Designing a minibinder for an HTH LytTR-type domain

How can a small helical protein cover a surface where oily side chains lie among charges of both signs? That is the problem posed by this site on an HTH LytTR-type domain-containing protein from Bacillota. Burying its hydrophobic groups can be favorable, but polar groups that lose their water need new partners.

Target sequence: MKITVEHISTGENEIVLKCRQLDSEIQKILAYLKESMEKLVAQKDGEKFLLLSDEVFYVESVDNKTFIYTKDAVMESQDSLFFIENKYSNMGLVRIGKSQLVNLHHIKKLKSIINSRIEVTLESGDRLVVSRHFACTFKSRLGIEN

The starting binder, 78 residues long: PPPGSPAARARRERRRRHLRAAMPVVRRVLEARRRYGSDPRVLRRYISDDAIDLLELAAVERDDPSVAPIRAAIRLLA

Predicted starting complex, target first:
Amino acid sequence: MKITVEHISTGENEIVLKCRQLDSEIQKILAYLKESMEKLVAQKDGEKFLLLSDEVFYVESVDNKTFIYTKDAVMESQDSLFFIENKYSNMGLVRIGKSQLVNLHHIKKLKSIINSRIEVTLESGDRLVVSRHFACTFKSRLGIEN
Amino acid sequence: PPPGSPAARARRERRRRHLRAAMPVVRRVLEARRRYGSDPRVLRRYISDDAIDLLELAAVERDDPSVAPIRAAIRLLA
């Protein structure tokens, strides 16, 4: 596969895929690009906000409501935790408990704690816990050996 | 987030929810200890992983004195 980058001084950035057929490799690239351009819709005080996945620090489900925590705000989403997990797993969001996702991109530090759990400190200062059930997958996503 | 902001209020409410959810589990740990003894391996048979998750999530606020009973319960299970 040939990759060419051309610098432009004006206009919008473009990506052009030239292919003889839409094979599985090209379809994976297209899916990633489409997911990267999608924004999460969240709401706060009756206003809707469009969020890039990288603005999300963590997500929590409480009483069948989904709350998205950014650096400086908490917003509600109409999407379920399950839907957000599945749609944005390739964008850094990982399940850490029955009711919580965390964005790996915003983790500041980790601490192994008792009962096979992991304490997570985010760049915002928020602390979360990776439950025992999710700890192995969580470490694998970070490239950390058990 | 800045003190007094909506984000700070939401984070305090989240912490309060976690504390409320953990206290019934603390009571269950103490009851299991009274009935079955102090061996953590025995106690863990009566306290689910989900319940332990509630304790651990509440206990992350290490500087908050209200988590002391929760941390004590966690240590009984360790």
């Amino acid at each position: 596969m040939k990759i060419t980058v051309e610098h432009i001084s004006t206009g919008e950035n473009e990506i052009v895929l030239k292919c003889r057929q839409l094979d599985s490799e090209i379809q994976k690239i297209l899916a990633y690009l489409k997911e990267s351009m999608e924004k999460l819709v969240a709401q706060k005080d009756g206003e809707k906000f469009l969020l890039l996945s990288d603005e999300v620090f963590y997500v929590e489900s409480v009483d069948n409501k989904t709350f998205i925590y950014t650096k400086d705000a908490v917003m509600e989403s109409q999407d379920s935790l399950f839907f957000i997990e599945n749609k944005y797993s390739n964008m850094g969001l990982v399940r850490i408990g029955k009711s919580q996702l965390v964005n790996l991109h915003h983790i500041k530090k980790l601490k192994s704690i008792i009962n096979s759990r992991i304490e997570v400190t985010l760049e915002s200062g928020d602390r979360l816990v990776v439950s025992r059930h999710f700890a192995c997958t969580f470490k694998s996503r970070l490239g950390i050996e058990n | 987030p800045p003190p007094g902001s909506p984000a700070a209020r939401a984070r305090r409410e989240r912490r309060r929810r976690h504390l409320r959810a953990a206290m019934p589990v603390v009571r269950r740990v103490l009851e299991a200890r009274r009935r079955y003894g102090s061996d953590p391996r025995v106690l863990r048979r009566y306290i689910s992983d989900d319940a332990i998750d509630l304790l651990e999530l509440a206990a992350v606020e290490r500087d908050d004195p209200s988590v002391a009973p929760i941390r004590a319960a966690i240590r009984l299970l360790a």

The binder's first helix lies near target Tyr58, Glu60 and Asp126, its third faces target Arg117 and Val129, and its fourth reaches target Ile114. Every structure and binding outcome here comes from a predictive model, and none has been measured. Each variant makes one change to the running best and is compared with it.

1. True or false: with p.Glu56His, the binder is predicted to bind less well than the starting design? False; it is predicted to bind better. In the third helix, binder Glu56 touches only target Val129. Histidine keeps that contact, reaches target Ile113, Ile114 and Arg117, and hydrogen-bonds to Asn115. A compact ring with polar nitrogens probably suits this partly oily patch better than a carboxylate does. This variant becomes the running best.

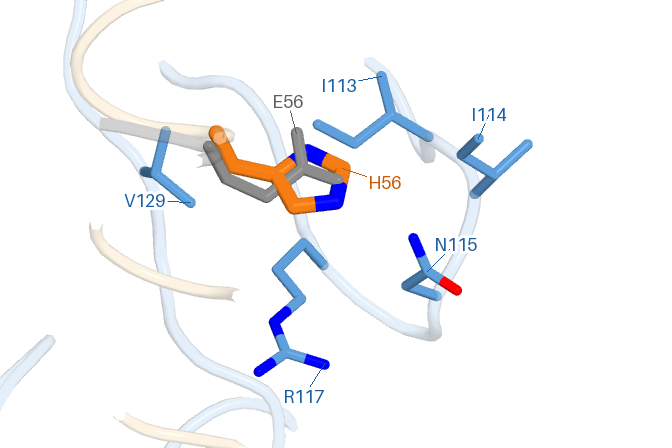
Close-up of p.Glu56His with target Ile113, Ile114, Asn115, Arg117 and Val129, showing the old side chain in gray, the new one in orange and target residues in blue. The close-ups each come from a single predicted structure, whose polar contacts are dashed; the text goes by what most predictions agree on, which may be fewer bonds.

2. Should p.Asp53Tyr be carried forward? No; it is predicted to undermine binding severely. Binder Asp53, in the third helix, forms a salt bridge with target Arg117 and rests against Ser131. Tyrosine spreads over target Gly97, Gln100 and Val129 through Ser131, hydrogen-bonding to Gln100 and the Val129 backbone. These additions apparently cannot make up for the lost charge pair.

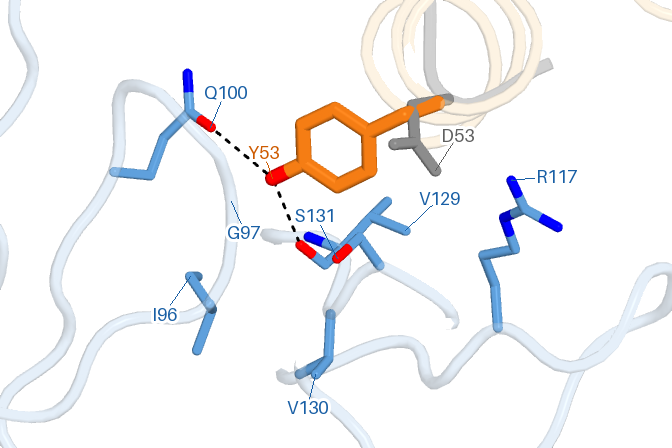
The p.Asp53Tyr change among target residues including Gln100, Arg117, Val129 and Ser131.

3. What is the predicted binding consequence of p.Val60Gly? Reduced binding, so the change is dropped. Binder Val60, late in the third helix, nestles against target Glu119, Arg127 and Val129, and its backbone hydrogen-bonds to Arg127. Glycine only grazes Glu119 and Arg127, and the hydrogen bond goes. Removing the side chain probably leaves a gap and may loosen the helix too.

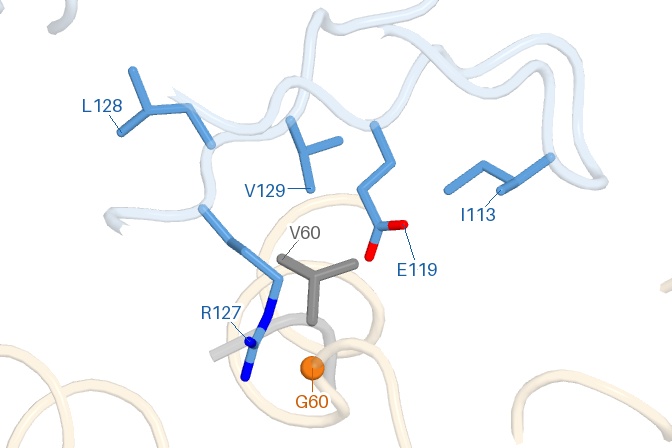
The p.Val60Gly change near target Glu119, Arg127 and Val129.

4. Suppose you are deciding whether to order p.Asp53Phe: is it predicted to bind better or worse than the running best? Far worse, so it is set aside. Phenylalanine lies against target Arg117 and Val129 but cannot replace the aspartate's salt bridge, and the contact with target Ser131 goes. Both aromatic replacements fare badly, which suggests a need for negative charge, small size or both.

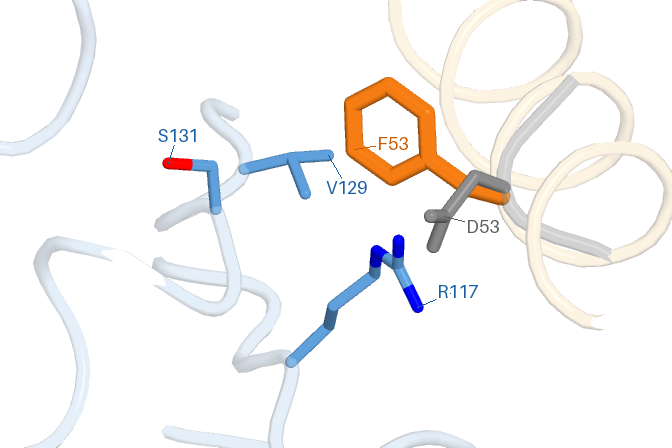
The p.Asp53Phe change with target Arg117, Val129 and Ser131, the old binder laid onto the new pose.

5. If p.His56Tyr were adopted, would it be worth keeping? No; predicted binding declines sharply. Tyrosine retains the histidine's partners, including the hydrogen bond to target Asn115, and adds one to the backbone of target Ile114, while binder Ile52 loses touch with Asn115. The contacts do not explain so large a drop, though the longer side chain may fit with strain.

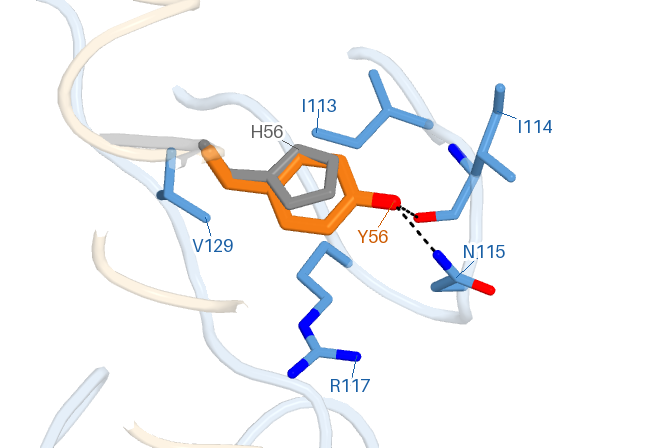
The p.His56Tyr change beside target Ile113, Ile114, Asn115, Arg117 and Val129.

6. True or false: with p.Pro1Ser, predicted binding falls below that of the running best? False; it is about the same, and proline stays. At the tip of the binder's opening loop, either residue merely brushes target Lys71 and Asp72, so there is probably little to gain or lose.

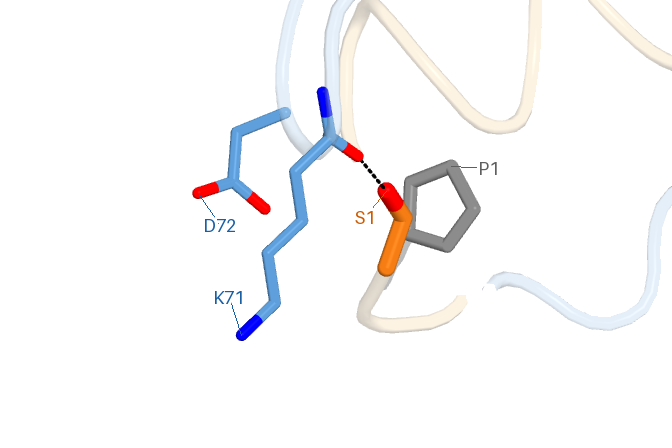
The p.Pro1Ser change near target Lys71 and Asp72.

7. Should p.Arg17Pro be taken into the design? No; it is predicted to weaken binding. Binder Arg17, in the first helix, forms a salt bridge with target Glu60 and touches Val62. Proline keeps only the Val62 contact, and binder Arg14 loses its hold on target Tyr58. The lost charge and proline's tendency to bend helices could both contribute.

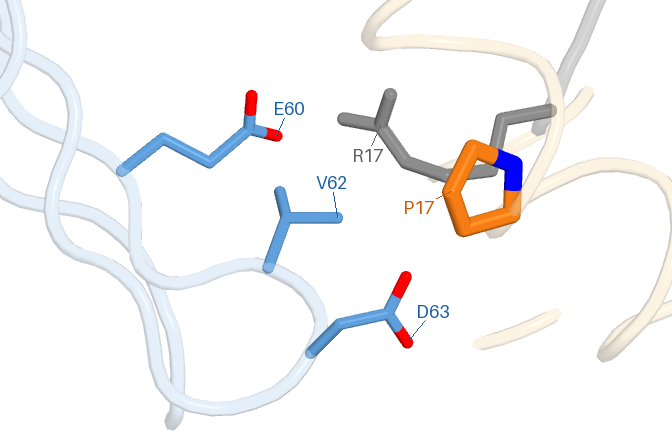
The p.Arg17Pro change with target Glu60, Val62 and Asp63.

8. How would you summarize the predicted effect of p.Glu61Asp? Essentially unaltered binding, so glutamate remains. Binder Glu61, at the end of the third helix, only skims target Arg127, and the shorter aspartate has no lasting partner. Neighboring contacts shift, but the charge is conserved and this side chain seems peripheral.

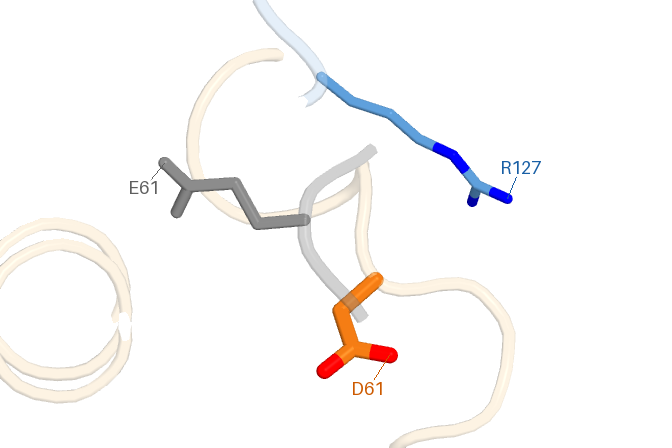
The p.Glu61Asp change near target Arg127.

9. Would an order for p.Arg16Glu bring better or worse predicted binding? Better; it improves. Neither residue at this first-helix position makes steady contact with the target. Elsewhere, binder Asp53 gains a hydrogen bond to target Ser131, His56 settles against target Asn115, and Leu57 meets target Leu128, while binder Arg14 loses its bonds to target Tyr58 and Asp126. The cause is unclear, though reversing a charge in this arginine-rich helix may ease internal repulsion. This variant becomes the running best, carrying His56 with it.

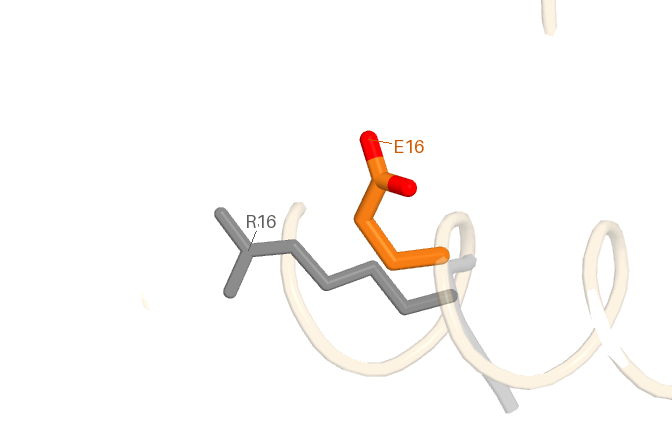
The p.Arg16Glu change, with no target residue close enough to be drawn.

10. Would p.Val60Phe be worth keeping for binding purposes? No; predicted binding falls steeply. Phenylalanine preserves the valine's contacts with target Glu119 and Val129 and its backbone hydrogen bond to Arg127, and also presses against Arg127 and Leu128. However, binder Asp63 loses its salt bridge with target Arg127. Taken with the glycine result, this suggests a space that suits a modest side chain and is crowded by a ring.

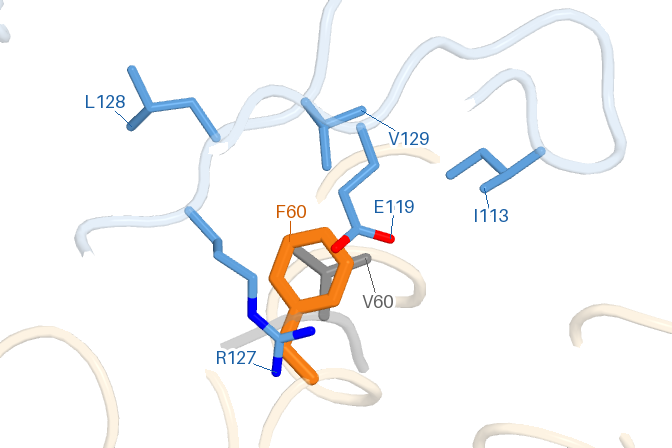
The p.Val60Phe change among target Glu119, Arg127, Leu128 and Val129.

11. True or false: p.Ala78His is predicted to bind less well than the running best? False; it does about as well, and alanine stays. The binder's last residue lies at the fringe of target Ile114 and Asn115. Histidine makes firmer contact with Ile114, but a touch from a chain end is probably worth little.

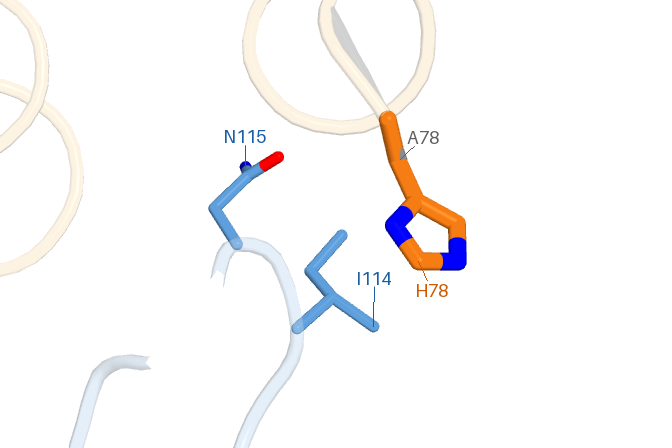
The p.Ala78His change near target Ile114 and Asn115.

12. Should p.Leu57Tyr be carried forward? It is optional; predicted binding seems unaffected, and leucine is retained. Binder Leu57, in the third helix, lies against target Leu128 and Val129, whereas tyrosine keeps only Val129. There appears to be room for a ring here, but no reward for one.

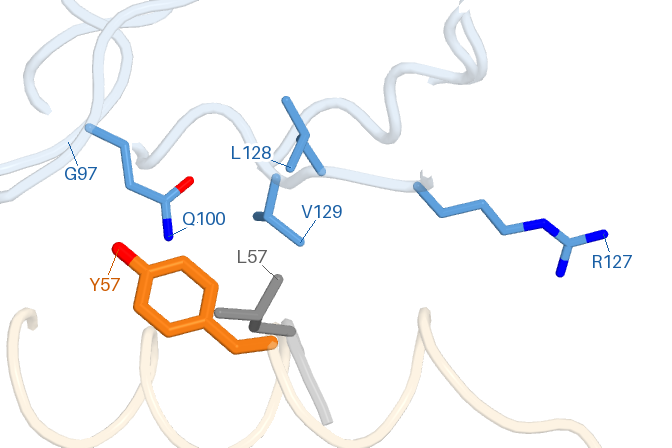
The p.Leu57Tyr change with target residues including Leu128 and Val129.

13. What does p.Arg11Lys do to predicted binding? It leaves it about the same, so arginine stays. Binder Arg11, in the first helix, touches target Tyr69, forms a salt bridge with Asp126 and hydrogen-bonds to the Thr70 backbone. Lysine gives up that hydrogen bond but keeps the rest, suggesting that reach and positive charge matter more.

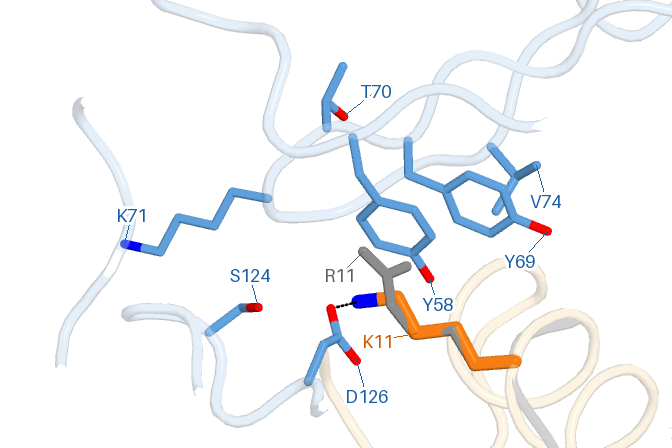
The p.Arg11Lys change among target residues including Tyr69, Thr70 and Asp126.

14. If you ordered p.Arg14Glu, should you expect better or worse binding? Much worse, by prediction, and the change is dropped. Binder Arg14, in the first helix, lies across target Tyr58 and Tyr69 and forms a salt bridge with Glu60. Glutamate still touches these residues and hydrogen-bonds to Tyr58, but now sets a negative charge beside Glu60. Turning attraction into repulsion is the likely cost.

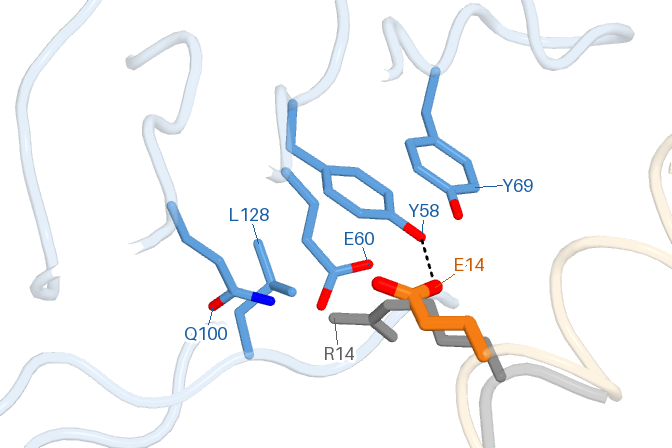
The p.Arg14Glu change with target residues including Tyr58, Glu60 and Tyr69.

15. If p.Leu77Tyr were adopted, would it be worth keeping? Not especially; predicted binding hardly changes, and leucine remains. Binder Leu77, in the fourth helix, just reaches target Asn115. Tyrosine rests against it more fully but forms no hydrogen bond, and this contact at the rim seems to add little.

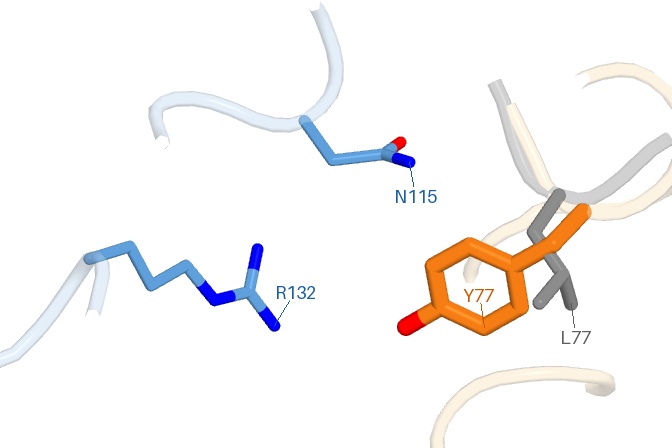
The p.Leu77Tyr change near target Asn115 and Arg132.

16. True or false: with p.Ile74Trp, the binder is no longer predicted to bind as well as the running best? True; it does far worse, and isoleucine stays. Binder Ile74, in the fourth helix, makes a hydrophobic contact with target Ile114. Tryptophan extends this to Ile113, but binder His56 no longer sits snugly against target Asn115. The bulky ring may disturb the fit around the histidine.

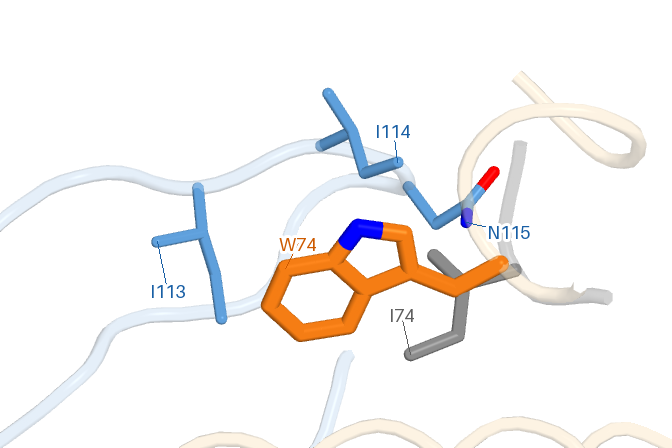
The p.Ile74Trp change beside target Ile113, Ile114 and Asn115.

17. Should p.Arg11Thr be taken into the design? No; it is predicted to undermine binding badly. Threonine scarcely reaches target Asp126, losing the arginine's salt bridge along with its contacts to target Tyr69 and Thr70. Binder Arg15 pairs with Asp126 instead, apparently without compensating. Since lysine is tolerated, a long, positive side chain seems to be what this position needs.

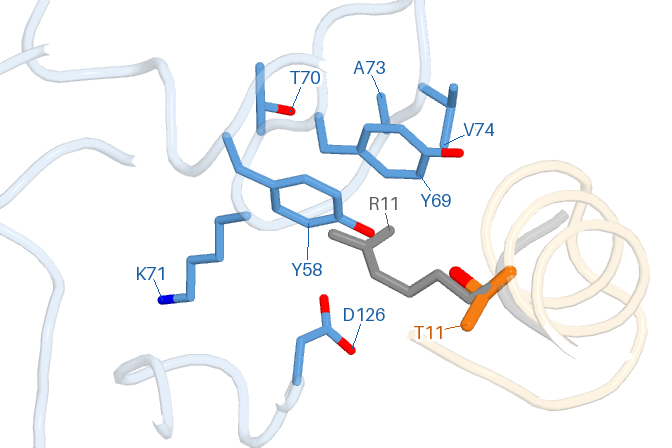
The p.Arg11Thr change with target residues including Tyr69, Thr70 and Asp126.

The overall best design is variant 9, p.Arg16Glu + p.Glu56His relative to the start. It is predicted to bind far better than the starting design, with a confidently modelled interface.

Final sequence: PPPGSPAARARRERRERHLRAAMPVVRRVLEARRRYGSDPRVLRRYISDDAIDLLHLAAVERDDPSVAPIRAAIRLLA

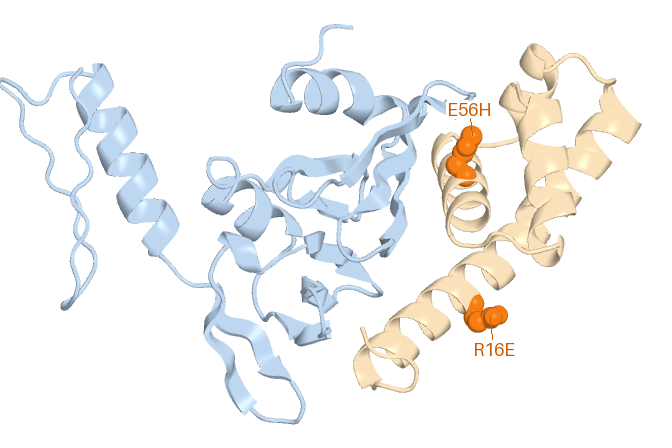
The whole final complex, with the target in pale blue, the binder in pale orange and the side chains that differ from the start as orange spheres.

So what does this target want from a binder? Along the first helix, the predictions favor long, positive side chains: arginine or lysine at binder position 11 for target Asp126, and arginine at 14 and 17 for target Glu60. Position 16, which makes no steady contact, favors glutamate over arginine for reasons that remain uncertain.

Along the third helix, they favor a small acid at binder position 53 for target Arg117, histidine at 56 for the patch around target Ile113, Asn115 and Val129, and a modest hydrophobic residue such as valine at 60. Isoleucine at 74 covers target Ile114. Binder Asp49, Asp50 and Asp63 also form modelled salt bridges, though no variant tests them. Binder positions 1, 57, 61, 77 and 78 tolerate the replacements tried.

The predictions argue against large aromatic side chains at binder positions 53, 56, 60 and 74, even when they add contacts. They also disfavor an acid at 14, a short neutral residue at 11, proline at 17 and glycine at 60. Matching charge and size appears to count for more here than touching more of the target.